# Fitting a nanobody to a charged helical surface on A1I_04385

The site on UPF0235 protein A1I_04385 from Rickettsia bellii posed a problem of mixed chemistry. Its helices and loops set acidic side chains and lysines among aromatic and aliphatic groups, so a binder had to cover nonpolar surface without burying charges unpaired.

Target sequence: MKFFVYNPLLKTASLNIKVKAAAKSNDIKEFIIINDVLHLKLSIKAHAQQGKANEEIINFLAKEWQLLRSNLEITKGHTNSLKTILIKNIDEEYLNLILKPYIK

Starting nanobody: EVQLVESGGGLVQPGGSLRLSCAASGFTFSDSIMSWVRQAPGKGLEWVATIRTRGRPVDYVDSVKGRFTISRDNAKKSLYLQMNSLRAEDTAVYYCAKLAPGFREIEYRGQGTLVTVSS

Backbone model:
């Protein structure tokens, strides 16, 4: 079971997340299994209105992982708590290092 | 100009403790992933610990887990390493390091502070 799907030719990764909107703080929790797929749990202060929560997710992850905002994109689940993030211009080894502390 | 200035090194007996500090300037400290790395005499650089922008998560090389604690104070632009139960093999120059975005390489480091653990 994989934490993300990596394309080495394009240097992109797809990462599944589960988002709790309207939380007290922005935070990254741990990976959980939903329908046999690993999702990284996030809490986000923005309310669930489409656009606001999605923008805050991108801003938060870019800052937390020291990535360019333009290299992060939500590709699935724009209006759903279960979302997919595409990460561009990323080495697989660096993404493994970034995600390691969230693996329990 | 990016500056990282380490302090707090010294001579200590095995089993002792030291607290290292790093004062940062010239970049947005609160947006940076920070690490401690060390270089033992005659050896290459060894990664010791990494701390994320909000003070968590943290990660350590196995040989220091349970003995060392990395921390940061974003308001003071400072990075710390509390070193307990020191051993002779911890003898090294310790460097405060800012990692390059997107990669595991060191972008900037300071001059280092020497820790000597000896009877």

All structures were computed, and every effect on binding was judged from a prediction model's assessment of the interface rather than measured. Numbering is sequential along each chain and follows no antibody scheme. Each step made one replacement in the working design, the best up to that point. The starting nanobody had no reliably modelled position on the target.

## Step 1: R104P

R104P in CDR3 was predicted to stabilize the complex and was carried forward. The nanobody now took a defined position, with its Pro104 against target Asp91 and Glu93. Arginine might seem the natural partner for these acids, but proline restricts the backbone and may have held the loop in a suitable shape.

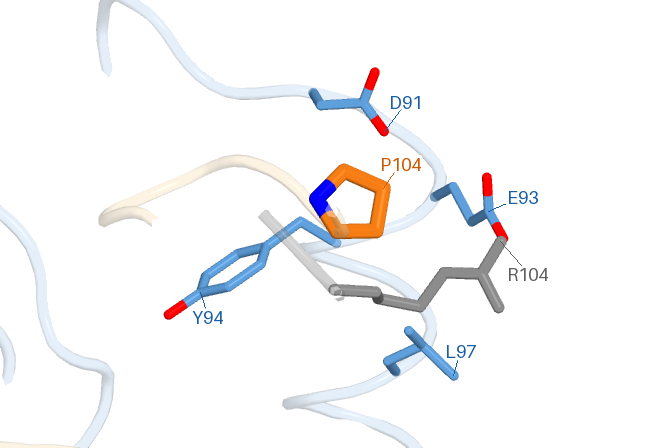
R104P beside target Asp91, Glu93, Tyr94 and Leu97, with the old side chain gray, the new one orange and target residues blue. Dashes in these pictures mark polar contacts in a single prediction; only those that persist from model to model count as bonds in the text.

## Step 2: P57V

P57V in CDR2 left the ranking essentially unchanged, so proline stayed. Both side chains rested on target Pro101, suggesting that either small nonpolar residue could serve. Binder Ile33 lost its packing with target Trp65, and binder Asp59 its salt bridge to target Lys100, without an evident net cost.

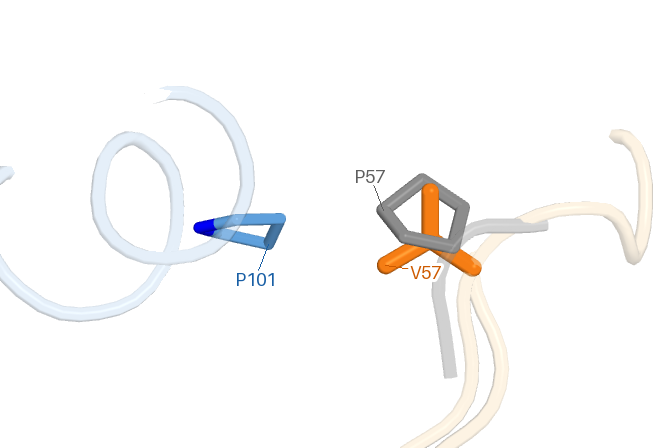
P57V next to target Pro101.

## Step 3: I33Y

The calculation was indifferent to I33Y in CDR1, which was not kept. Isoleucine had lain against target Trp65 and Gln66, hydrogen bonding to the latter through its backbone. Tyrosine still packed against Gln66 and bonded instead to the backbone of target Glu64. Among other shifts, binder Phe103 gained target Tyr94 and Leu97, while CDR3 lost backbone hydrogen bonds to target Gln66 and Asp91. Gains and losses apparently balanced.

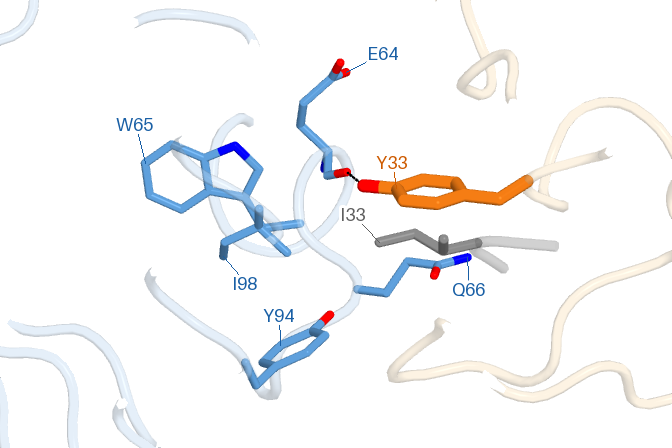
I33Y among target Glu64, Trp65, Gln66, Tyr94 and Ile98.

## Step 4: I33S

With I33S, the design ranked far worse and was dropped. Where isoleucine had engaged target Trp65 and Gln66, serine left the whole nanobody without a dependable placement. Since tyrosine had been tolerated, this position probably needed nonpolar bulk that a small polar side chain could not supply.

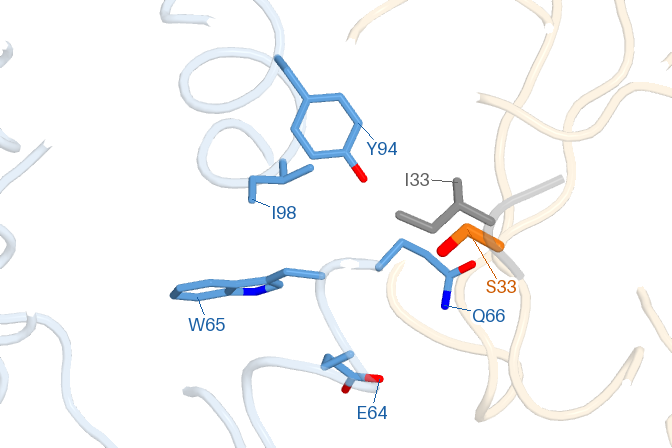
I33S with target Glu64, Trp65, Gln66, Tyr94 and Ile98.

## Step 5: P104K

P104K was disfavored, and proline remained. Lysine only grazed target Glu93, Tyr94 and Leu97, in place of proline's packing against Asp91 and Glu93. Losses spread across the loops: binder Asp31, Arg56 and Phe103 gave up contacts with target Lys63, Asp27 and Asn89, respectively. Both long cations had now fared worse than proline, suggesting that shape mattered more here than complementary charge.

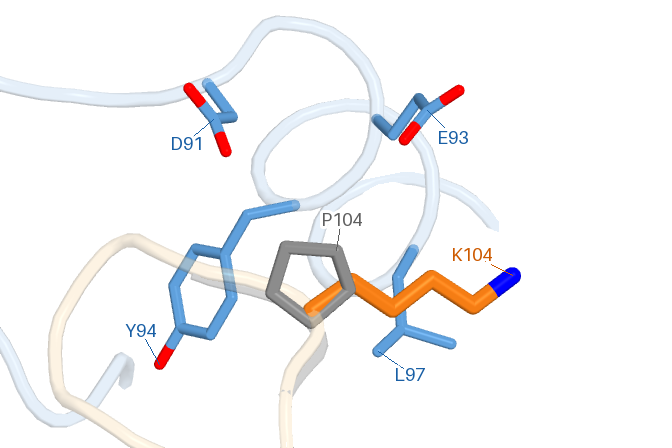
P104K near target Asp91, Glu93, Tyr94 and Leu97.

## Step 6: R52K

R52K in CDR2 was predicted to destabilize the complex severely and was discarded. Arginine had hydrogen bonded to the backbone of target Leu97 and Ile98 and leaned on Ile98; with lysine, no convincing arrangement of the complex emerged. Lysine kept the charge but perhaps could not reproduce the bonding geometry of arginine's flat guanidinium group.

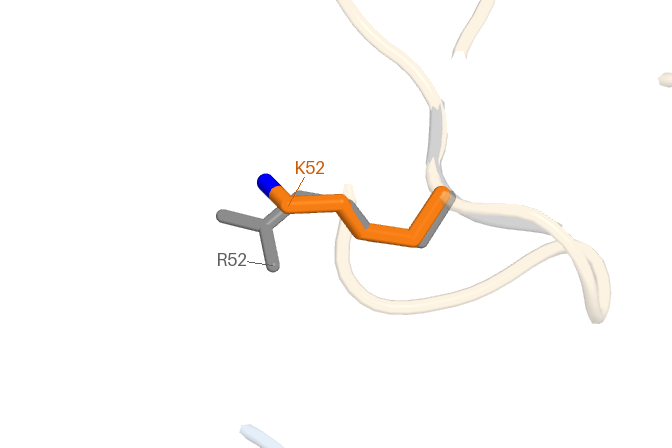
R52K with the old binder laid onto the new pose, and no target residue near enough to draw.

## Step 7: A100K

The modelled interface improved with A100K in CDR3, which joined the working design. Alanine and lysine alike made only glancing contact with target Gln66 and Tyr94, so the contacts did not explain the gain.

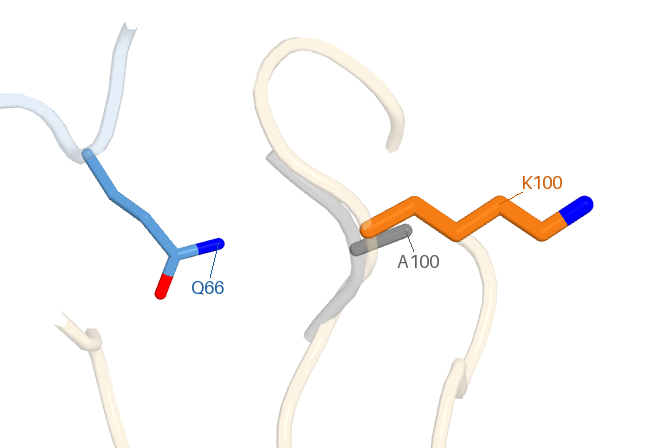
A100K beside target Gln66.

## Step 8: R54N

The calculation strongly disfavored R54N in CDR2, and arginine was retained. It had formed salt bridges with target Asp27 and Glu64, hydrogen bonded to the backbone of Asn26, and packed against Phe60 and Glu64. The shorter, neutral asparagine merely brushed Glu64, probably lacking both the reach and the charge for this acidic patch. New packing elsewhere, including binder Trp47 on target Leu97, did not compensate, and binder Lys65 came near the like charge of target Lys100.

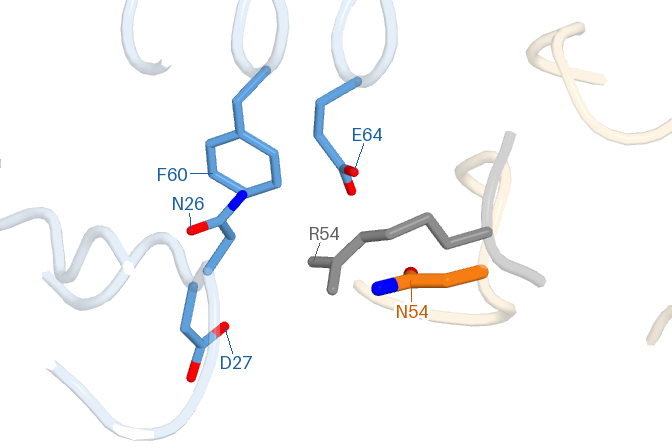
R54N among target Asn26, Asp27, Phe60 and Glu64.

## Step 9: T53Y

T53Y in CDR2 ranked worse and was set aside. Tyrosine pressed against target Lys63 and Glu64, which threonine had scarcely reached. However, binder Arg52 lost its hydrogen bond to target Leu97, and binder Arg54 lost its contacts with target Asn26 and Phe60. The large ring seemed to gain packing at its neighbors' expense.

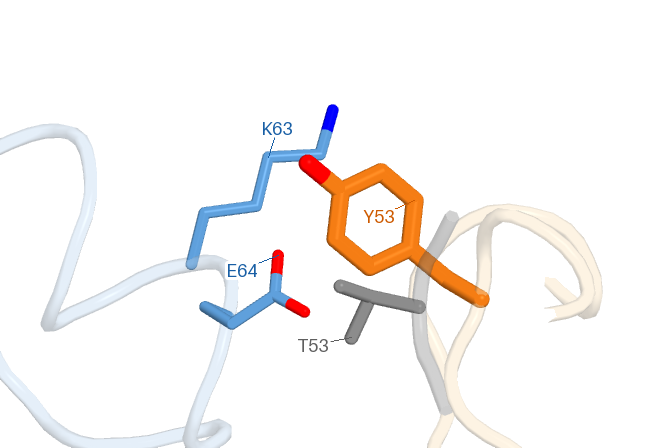
T53Y next to target Lys63 and Glu64.

## Step 10: S32H

The modelled interface deteriorated with S32H in CDR1, so serine stayed. Histidine turned a faint contact with target Gln66 into packing, but binder Arg54 lost its salt bridge to target Asp27 and its packing with Phe60 and Glu64. Binder Trp47 again met target Leu97, and binder Lys65 approached target Lys100. The larger residue may have shifted the nanobody away from the acidic patch.

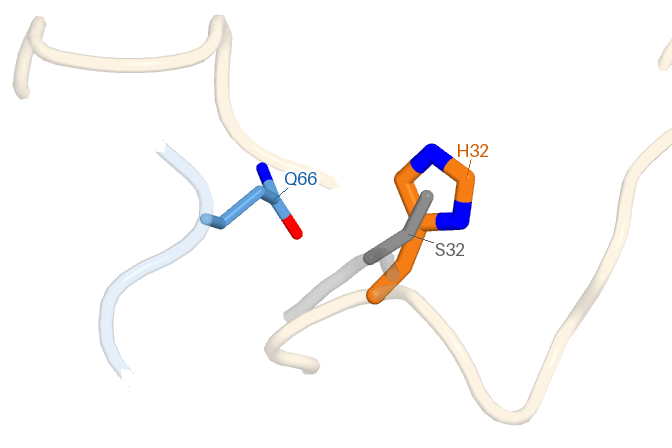
S32H beside target Gln66.

## Step 11: T53P

T53P was favored by the calculation and was adopted. Like threonine, proline only skimmed target Lys63 and Glu64, so no new contact accounted for the result. It may have steadied CDR2 next to binder Arg54 without the crowding suspected for tyrosine.

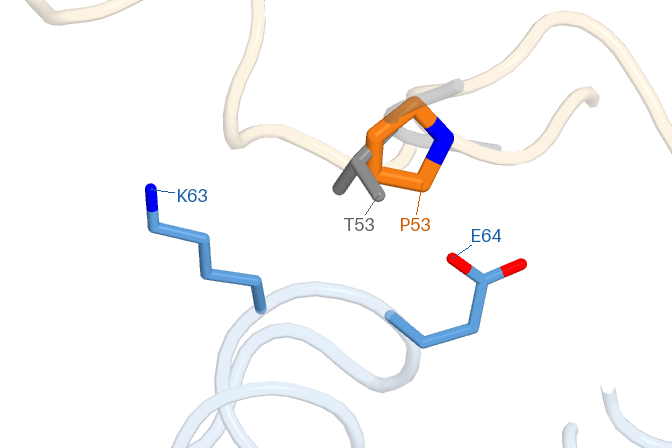
T53P with target Lys63 and Glu64.

## Step 12: P101I

P101I in the binder's CDR3 ranked about level with the working design and was not taken up. Proline had lightly touched target Gln66 and Tyr94, whereas isoleucine settled against Gln66, Leu67 and Leu68. Binder Phe103 meanwhile lost its packing with target Asn89, which may have offset the added contact.

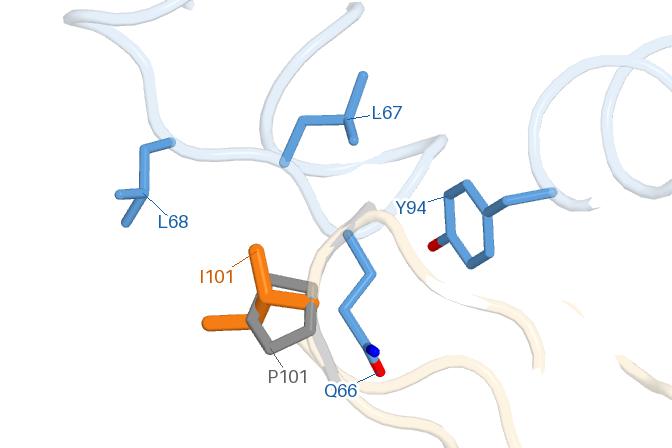
P101I among target Gln66, Leu67, Leu68 and Tyr94.

## Step 13: R52G

R52G ranked slightly better and was carried forward. Glycine gave up arginine's bonds to the backbone of target Leu97 and Ile98 and made no persistent contact, so direct interactions did not explain the gain. Its backbone freedom may have suited the adjacent binder Pro53, and unlike lysine it left no charge to accommodate. Lysine had been tried beside Thr53, however, which limited that comparison.

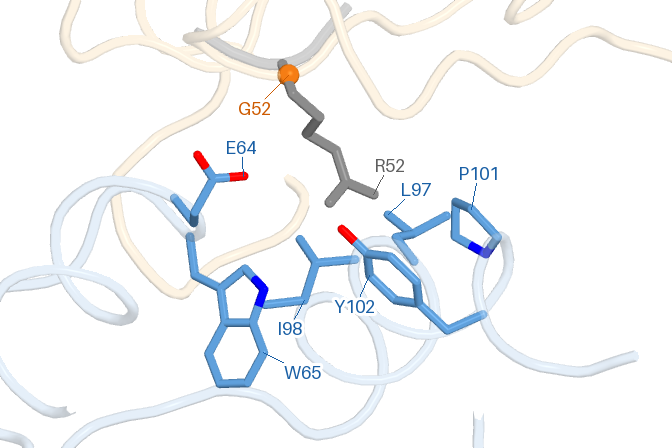
R52G with target Glu64, Trp65, Leu97, Ile98, Pro101 and Tyr102.

## Step 14: G52S

G52S was predicted to destabilize the complex, and glycine was kept. Serine added only marginal contact with target Glu64, where glycine had made no lasting contact. The cost may have come from loop geometry or a poorly satisfied hydroxyl, but the contacts did not settle this.

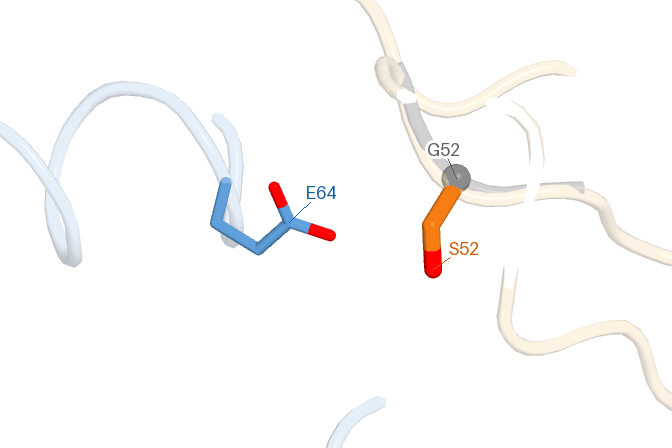
G52S near target Glu64.

## The design with R52G/T53P/A100K/R104P

The best design came from step 13 and ranked far better than the start, although its predicted interface carried only moderate confidence.

Final sequence: EVQLVESGGGLVQPGGSLRLSCAASGFTFSDSIMSWVRQAPGKGLEWVATIGPRGRPVDYVDSVKGRFTISRDNAKKSLYLQMNSLRAEDTAVYYCAKLKPGFPEIEYRGQGTLVTVSS

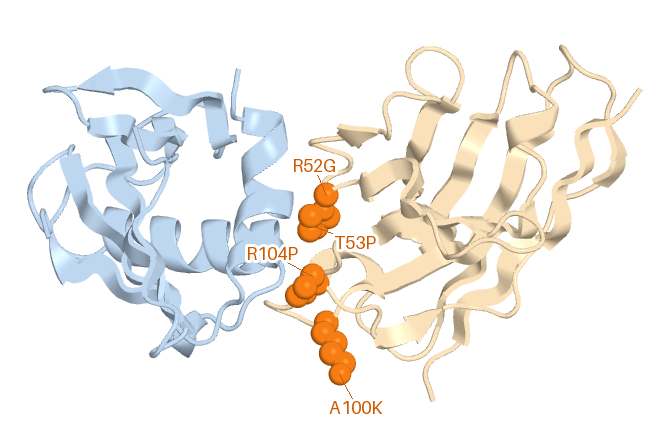
The whole final complex, with the target pale blue, the binder pale orange and the side chains changed by R52G/T53P/A100K/R104P as orange spheres.

## What this target wanted from a binder

The predictions favored a long cation at binder position 54, where arginine bridged target Asp27 and Glu64, and nonpolar bulk at position 33, beside target Trp65 and Gln66. Further modelled salt bridges joined binder Asp31, Arg56 and Asp59 to target Lys63, Asp27 and Lys100, respectively. In CDR3, Leu99 engaged target Gln66 and Tyr94, Gly102 bonded to the backbone of target Asp91, and Phe103 lay against target Asn89 and Asp91. These supporting positions were never varied.

The calculation also favored proline at binder positions 53 and 104 and, narrowly, glycine at 52, plausibly for loop shape, along with lysine at 100 for unclear reasons. It disfavored serine at 33, asparagine at 54, lysine at 104, and lysine or serine at 52. Histidine at 32 and tyrosine at 53 also ranked worse, cautioning against added packing that disturbs binder Arg54.